A tryptophan on one of the target's strands is the landmark of this binding site, sharing the surface with a methionine, several glutamates and lysines, and a short loop. The target is a replication protein from an unclassified Sporosarcina, possibly just one domain of it, and the binder is an antibody Fv.

Target sequence: MSILEKEPLQFDRALAAKIGFNESIVLQQLHALLLDSEDMEGQQWVCKSYNAWRVQFPFWSVDTIKRTIKKLEKAGYIHSKRVGQKEKWYSVNYETCTTEAITLLPVYSDEKN

Starting antibody: VH: EVQLVQSGAEVKKPGESLRISCKGSGYNFAIYAIEWVRQMPGKGLEWMGDIFPYTGNTNYSPSFQGHVTISADKSISTAYLQWSSLKASDTAMYYCARDDFSQPTFLHYWGQGTLVTVSS VL: DIVMTQTPLSLPVTPGEPASISCKSSQSLDDDDDGDYELTWYLQKPGQSPQLLIYWVSKRDSGVPDRFSGSGSGTDFTLKISRVEAEDVGVYYCQNYTEDSNTFGQGTKLEIK

Computed backbone of the complex, before any changes:
Amino acid sequence: MSILEKEPLQFDRALAAKIGFNESIVLQQLHALLLDSEDMEGQQWVCKSYNAWRVQFPFWSVDTIKRTIKKLEKAGYIHSKRVGQKEKWYSVNYETCTTEAITLLPVYSDEKN
Amino acid sequence: EVQLVQSGAEVKKPGESLRISCKGSGYNFAIYAIEWVRQMPGKGLEWMGDIFPYTGNTNYSPSFQGHVTISADKSISTAYLQWSSLKASDTAMYYCARDDFSQPTFLHYWGQGTLVTVSS
Amino acid sequence: DIVMTQTPLSLPVTPGEPASISCKSSQSLDDDDDGDYELTWYLQKPGQSPQLLIYWVSKRDSGVPDRFSGSGSGTDFTLKISRVEAEDVGVYYCQNYTEDSNTFGQGTKLEIK
């Protein structure tokens, strides 16, 4: 978590052109966060409030974050589920990404193997 | 099966402290929020607040902010509701509840309730 | 912040007859979710914990008889029981639960007359 918060955000021109700039940034960052995440019901999930998303994207308002996430949900690129009043679980819908020929960039901060 | 089992009824005097508990079983306790709901005698339901044990983060209804403390101990799958100094107006039934992960906008699982009576 | 107002507060009904309970919100429940109203109905039978009946305005929980139906939009929501049975007695609550609000209506006591 803290290591990922220090890394530069990744940007892919082709993805941004396909799904929107803000949407491409959020989708790519969620993909990166899922690499060190909870397995629930056979799927990887991360939990964040909108304020926690603002730590990832301090240059956006809460309204911008909500709108971006809503677009990703409606397009089927991510799933989300509320937990308590202010938090949601998030996951990338990799099946939709594959069907639409979306390839997410490798995580910028590699694990040492 | 998902179960929420609450601690037993309490009879207390004004000014005393109290902590009641809600133990969750049959699921991964850490990744679901526990909600607390008050029902005063002859009155309706009032949401008090929640805790997400995974992060330890809490949310409180404005009516209860500063009046109760919500906490959890993941190692024993237990959430707590605590008063440092009870008032007679704290006499009520207290429920813990949990949402269904697949349907996160409602409270599907409820504890049996803990009756707290505060009288001089 | 959202106040949920139920009417009537007491509802005596003859068995076999219909019942209708109103829940009105102080603000429109239309938000960024585009028709995903966060409006839930519970029944608390005498001496029992509350139980879920209907979520998202109109979706019945598993095992809830089809004589229960929910409808509404904006600020006005309704729970209907097409034919009241003796086991339907208890107090009915509506709830709005979002990241900004978590409030119950004051309850409607349904009883057999």

Every structure and every change in binding here is a computer prediction, not a measurement. H: and L: mark the antibody's heavy and light chains, each numbered sequentially, and residues without a prefix, like the landmark Trp89, belong to the target.

## Design 1: H:Tyr54

Arginine in place of H:Tyr54, in CDR-H2, is predicted to leave binding about the same. Tyrosine lies against Glu38 and hydrogen-bonds to it. Arginine forms a salt bridge instead, while L:Glu38 loses its own with Arg82. The exchange looks even, and the start remains the running best.

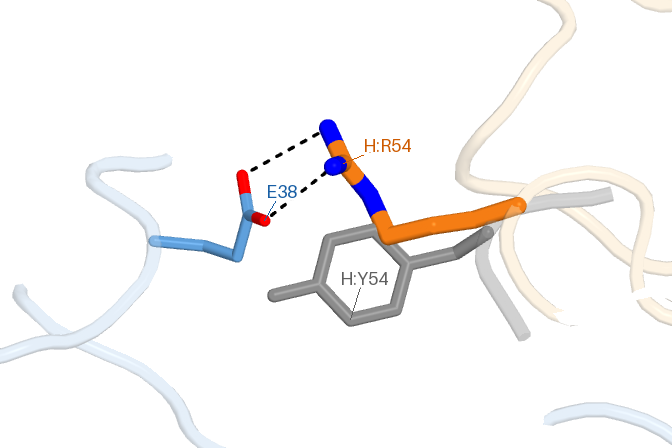
Arginine in place of H:Tyr54 beside Glu38, with the old side chain gray, the new one orange and the target blue. Only one of the repeated predictions is pictured each time, with dashes for its possible hydrogen bonds; some don't hold up in repeat predictions, and the text doesn't count them.

## Design 2: L:Glu99

Leucine in place of L:Glu99, in CDR-L3, is predicted to impair binding severely. Glutamate pairs with Lys66 and hydrogen-bonds through its backbone to Lys86. With leucine, no reliable complex emerges, plausibly because a hydrocarbon cannot answer the charge on Lys66.

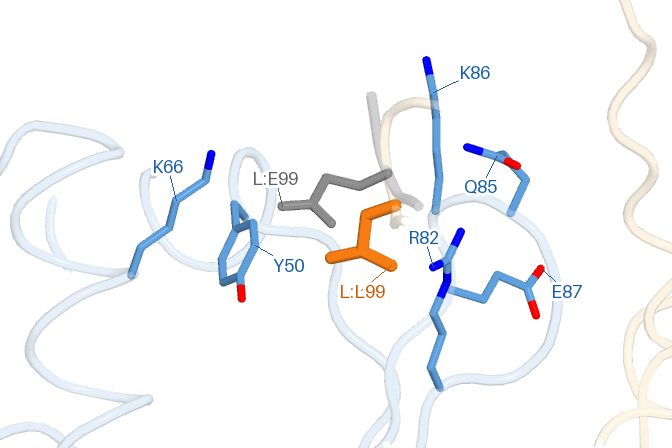
Leucine in place of L:Glu99, with Tyr50, Lys66 and Lys86.

## Design 3: H:Asn59 and L:Asp100

Lysine in place of H:Asn59 (CDR-H2), together with serine in place of L:Asp100 (CDR-L3), is predicted to destabilize the complex greatly. The asparagine rests on Gln85 and Lys86, and the aspartate grazes Lys66 and Gln85. Both mutations add net positive charge near target lysines, which may explain the uncertain docking, but neither can be singled out.

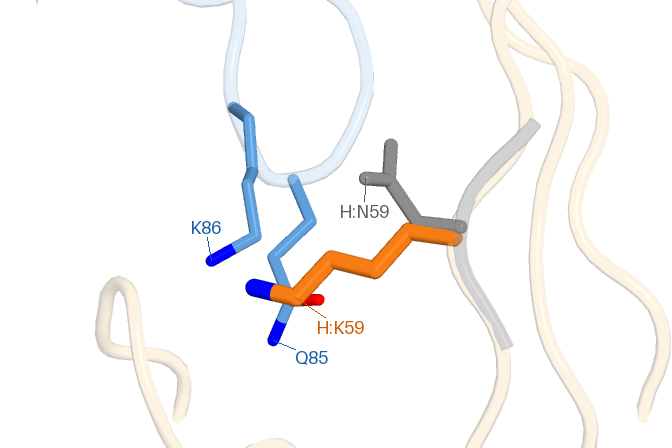
Lysine in place of H:Asn59, laid onto the earlier pose near Gln85 and Lys86.

## Design 4: H:Ala33

Tyrosine in place of H:Ala33, in CDR-H1, is predicted to impair binding sharply. Alanine's methyl group sits against Val83, whereas the tyrosine variant finds no convincing fit. There is probably little spare room here.

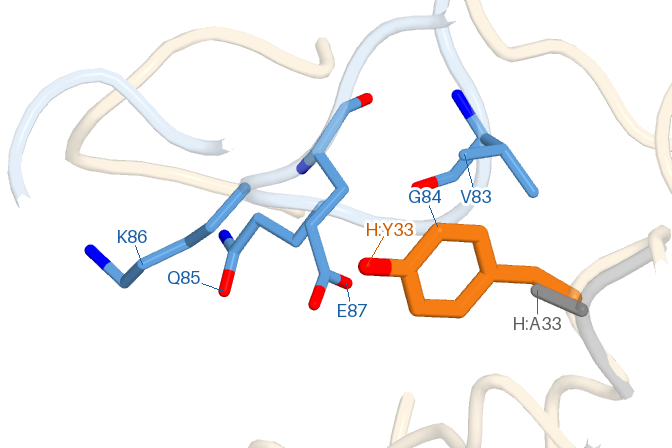
Tyrosine in place of H:Ala33, overlaid on the earlier pose by Val83 and Gly84.

## Design 5: H:Asp50

With tryptophan in place of H:Asp50, in CDR-H2, the complex is predicted to be strongly destabilized. Aspartate nestles against Gly84 and hydrogen-bonds to the backbone of Gln85. Tryptophan cannot accept that bond, a likely reason the antibody no longer docks dependably.

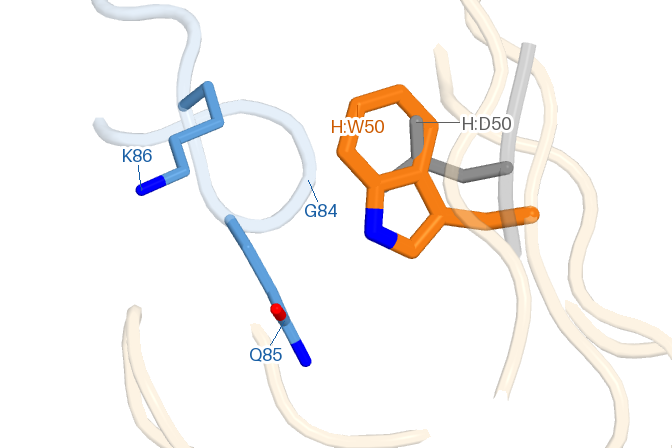
Tryptophan in place of H:Asp50, with Gly84, Gln85 and Lys86.

## Design 6: H:Asp50

Threonine in place of H:Asp50 is also predicted to impair binding badly, leaving no trustworthy pose. Threonine is small, so bulk alone cannot explain this position's sensitivity. Its hydroxyl seems a poor substitute for a carboxylate at the Gln85 backbone.

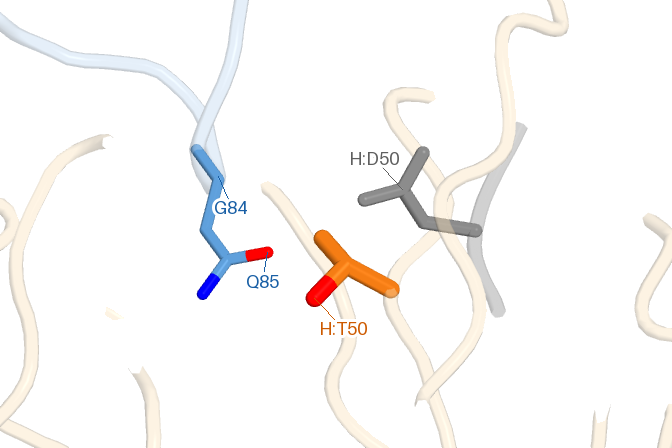
Threonine in place of H:Asp50, next to Gly84 and Gln85.

## Design 7: H:Asn57 and H:Phe101

Lysine in place of H:Asn57 (CDR-H2) and tryptophan in place of H:Phe101 (CDR-H3) together make little difference to predicted binding. Lysine turns a hydrogen bond with Glu87 into a salt bridge. Tryptophan keeps phenylalanine's contacts with Trp45 and Lys81 but gives up Met40, Glu41 and Trp89. Gains and losses may cancel, and neither mutation is kept.

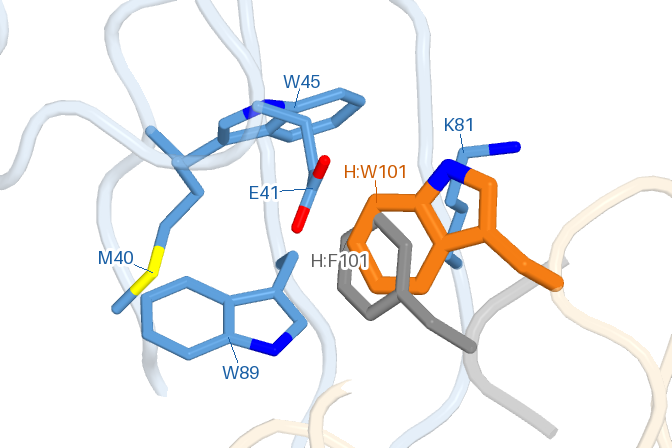
Tryptophan in place of H:Phe101, among Met40, Trp45, Lys81 and Trp89.

## Design 8: H:Asn59

Serine in place of H:Asn59 leaves predicted binding essentially unchanged. The shorter side chain only brushes Gln85 and Lys86, so asparagine's closer contact apparently contributes little. The running best is still the start.

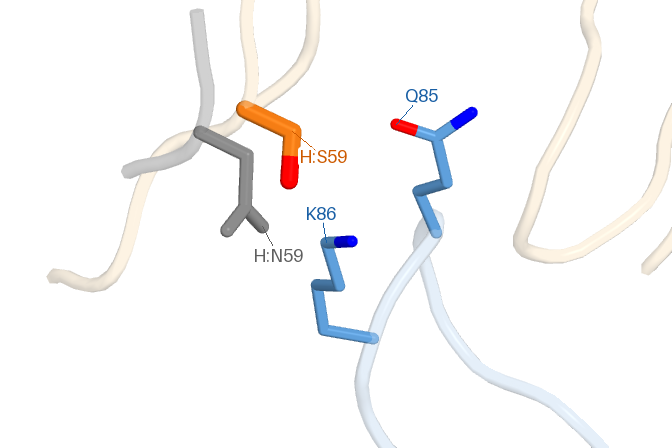
Serine in place of H:Asn59, beside Gln85 and Lys86.

## Design 9: H:Thr55

Serine in place of H:Thr55, in CDR-H2, is predicted to improve binding. Threonine hardly reaches Glu87, but serine hydrogen-bonds to it, perhaps because the hydroxyl turns more freely without a neighboring methyl group. Although L:Asp34 stops resting against Lys74, this becomes the running best.

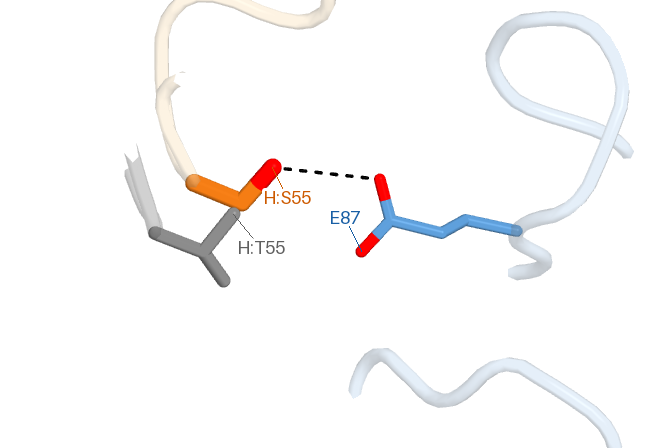
Serine in place of H:Thr55, with Glu87.

## Design 10: H:Ala33 and L:Asp31

Valine in place of H:Ala33, combined with serine in place of L:Asp31 (CDR-L1), is predicted to destabilize the complex substantially. No credible pose results. Valine may crowd Val83, as tyrosine might have, and serine cannot keep aspartate's salt bridge with Lys70. Either or both could be responsible.

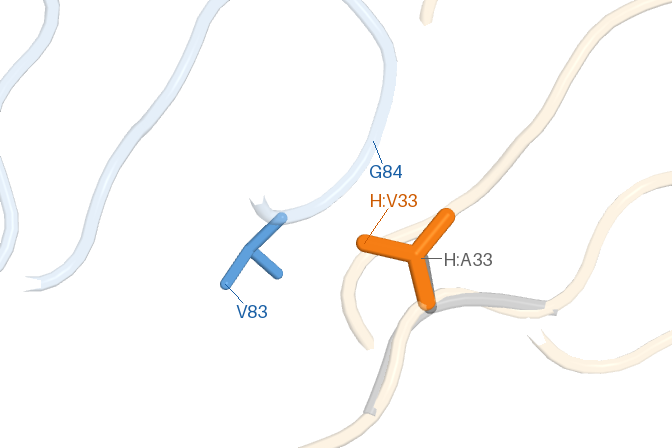
Valine in place of H:Ala33, laid onto the earlier pose near Val83 and Gly84.

## Design 11: L:Tyr97

Phenylalanine in place of L:Tyr97, in CDR-L3, is predicted to be roughly neutral. The ring still leans on Gln85, and only the hydrogen bond to that residue's backbone goes. The hydroxyl thus appears dispensable, though the running best keeps tyrosine.

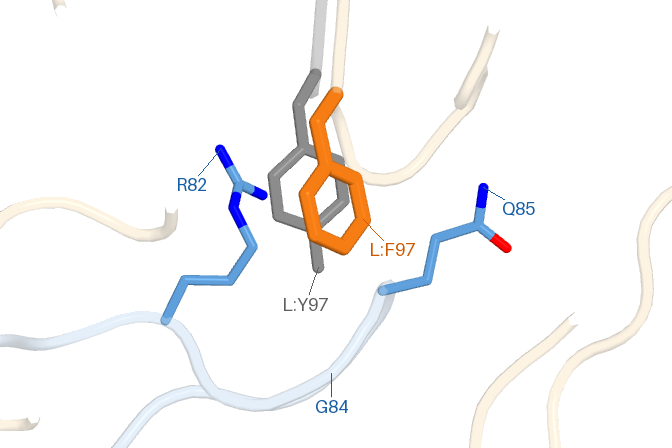
Phenylalanine in place of L:Tyr97, with Arg82, Gly84 and Gln85.

## Design 12: H:Ser102

Aspartate in place of H:Ser102, in CDR-H3, is predicted to impair binding heavily. Serine only skims Lys81, and an acid near a lysine might seem attractive, yet the variant has no well-defined placement. The contacts do not explain why.

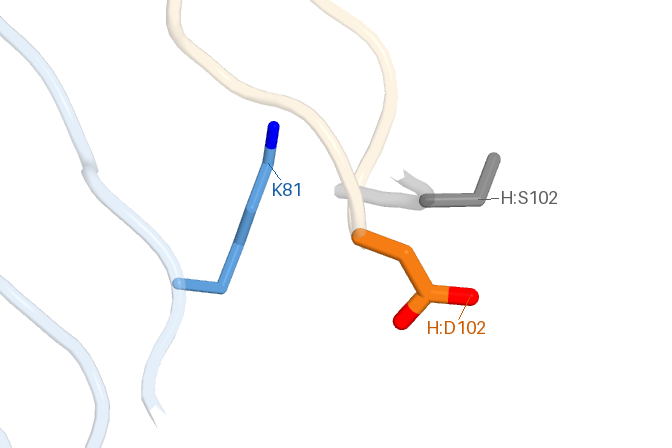
Aspartate in place of H:Ser102, overlaid on the earlier pose beside Lys81.

## Design 13: H:Asn57

Histidine in place of H:Asn57 is predicted to destabilize the complex markedly. Asparagine touches and hydrogen-bonds to Glu87, while histidine leaves the docking unresolved. Flexible lysine was tolerated here in a double mutant, so the ring's rigid shape may be the obstacle.

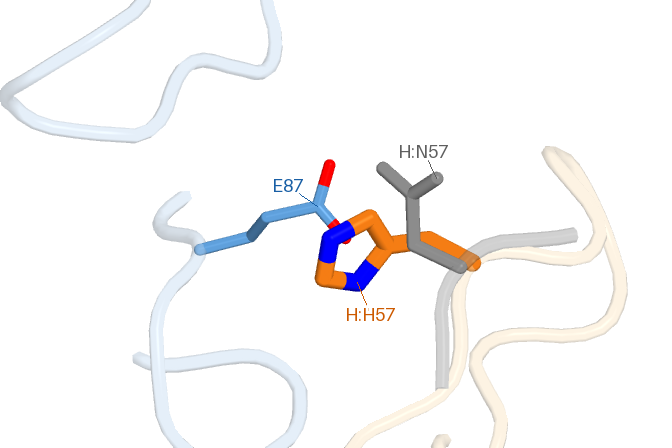
Histidine in place of H:Asn57, laid onto the earlier pose at Glu87.

## Design 14: H:Asp50

Asparagine in place of H:Asp50 is predicted to impair binding drastically. It nearly matches aspartate in shape, yet yields no dependable arrangement against Gly84 and Gln85. Taken with tryptophan and threonine, this suggests that the charged carboxylate itself matters.

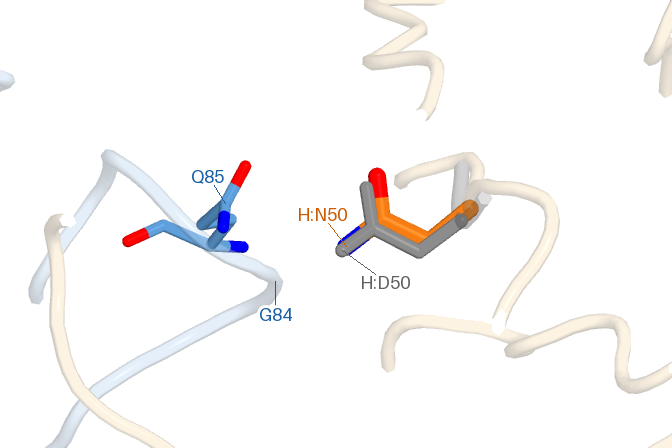
Asparagine in place of H:Asp50, overlaid on the earlier pose by Gly84 and Gln85.

## Design 15: H:Ile31

Phenylalanine in place of H:Ile31, in CDR-H1, is predicted to stabilize the complex. It keeps isoleucine's contacts with Met40 and Trp89, extends to Glu38, and makes a backbone hydrogen bond to Trp89. A broad ring probably covers this largely hydrophobic patch better. L:Asp31 loses its salt bridge with Lys70, but the mutation joins H:Ser55 in the running best.

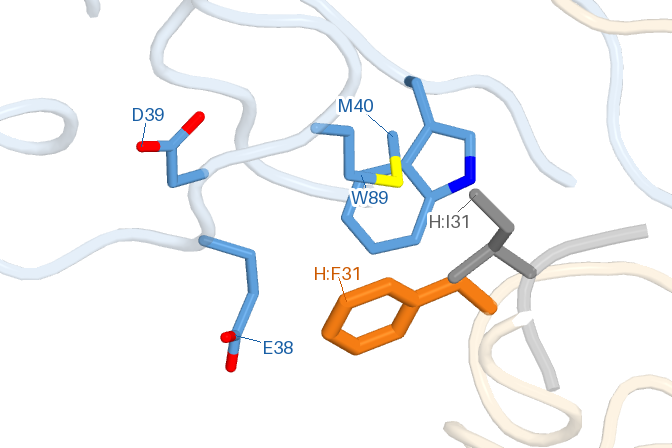
Phenylalanine in place of H:Ile31, with Glu38, Met40 and Trp89.

## Design 16: H:Phe52

With asparagine in place of H:Phe52, in CDR-H2, binding is predicted to improve. Phenylalanine contacts Cys47, Val83, Glu87 and Trp89. Asparagine stays on Val83 and hydrogen-bonds to Glu87, which likely prefers a polar neighbor. Elsewhere, H:Phe31 trades Glu38 for Trp45, H:Phe101 leaves Met40 and Glu41, and H:Thr105 bonds to Arg82. The mutation is carried forward.

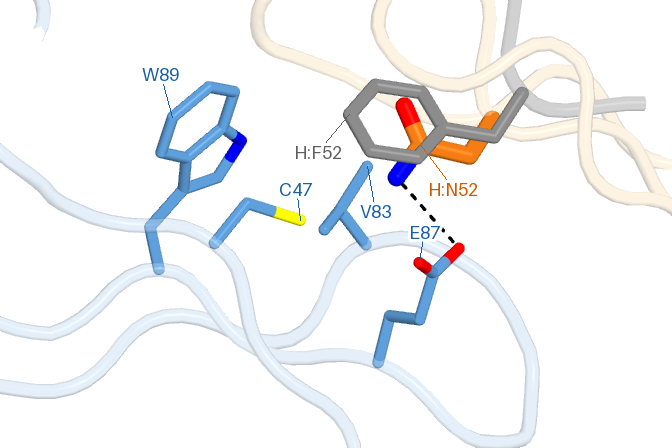
Asparagine in place of H:Phe52, among Cys47, Val83, Glu87 and Trp89.

## Design 17: H:Ala30 and H:Asp100

Arginine in place of H:Ala30 (CDR-H1), along with glutamate in place of H:Asp100 (CDR-H3), is predicted to stabilize the complex. Where alanine only grazed Met40 and Trp89, arginine forms a salt bridge with Glu38. Glutamate just reaches Arg82, where aspartate had no consistent target contact. H:Phe31 spreads onto Glu38 and Asp39 and H:Tyr32 meets Met40, while H:Thr105 loses its hydrogen bond and L:Tyr97 leaves Gln85. The salt bridge is a plausible contributor, but neither mutation is tested alone. Both are kept.

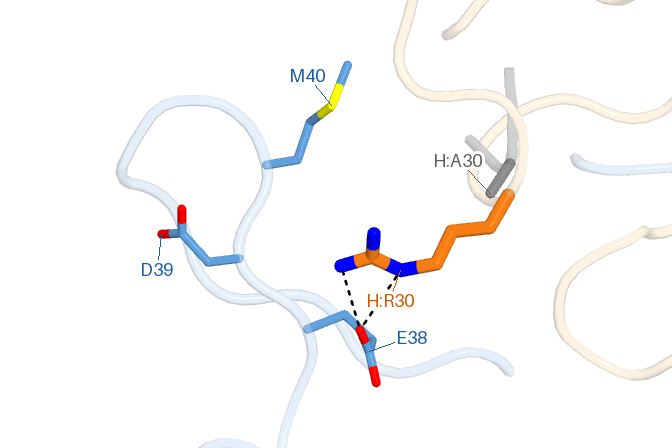
Arginine in place of H:Ala30, with Glu38, Asp39 and Met40.

## What the target wants

Design 17 is the best overall, carrying H:Arg30, H:Phe31, H:Asn52, H:Ser55 and H:Glu100. It is predicted to bind far better than the start, with a confidently modelled interface.

Final antibody: VH: EVQLVQSGAEVKKPGESLRISCKGSGYNFRFYAIEWVRQMPGKGLEWMGDINPYSGNTNYSPSFQGHVTISADKSISTAYLQWSSLKASDTAMYYCARDEFSQPTFLHYWGQGTLVTVSS VL: DIVMTQTPLSLPVTPGEPASISCKSSQSLDDDDDGDYELTWYLQKPGQSPQLLIYWVSKRDSGVPDRFSGSGSGTDFTLKISRVEAEDVGVYYCQNYTEDSNTFGQGTKLEIK

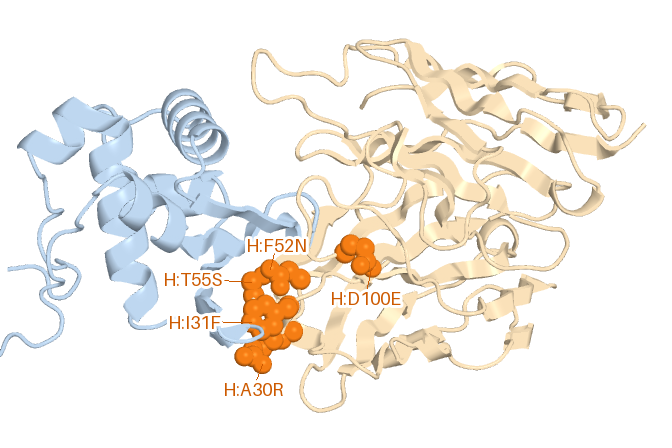
The final complex, with the target pale blue, the antibody pale orange and the mutated side chains as orange spheres.

The predictions favor aromatic rings at H:31 and H:101 over the patch formed by Met40, Trp45 and Trp89. Around Glu87 they favor compact hydrogen-bond donors: H:Asn52, H:Ser55 and H:Asn57. Glu38 suits a polar or positive partner, here H:Tyr54 and H:Arg30. The apparent anchors are H:Asp50 at the Gln85 backbone and L:Glu99 at Lys66, with small H:Ala33 against Val83.

They argue against removing either anchoring carboxylate, enlarging H:Ala33, or putting histidine at H:57 or aspartate at H:102. There is more latitude at H:54, in shortening H:Asn59 and in dropping the hydroxyl of L:Tyr97, though none of those mutations brings a predicted gain.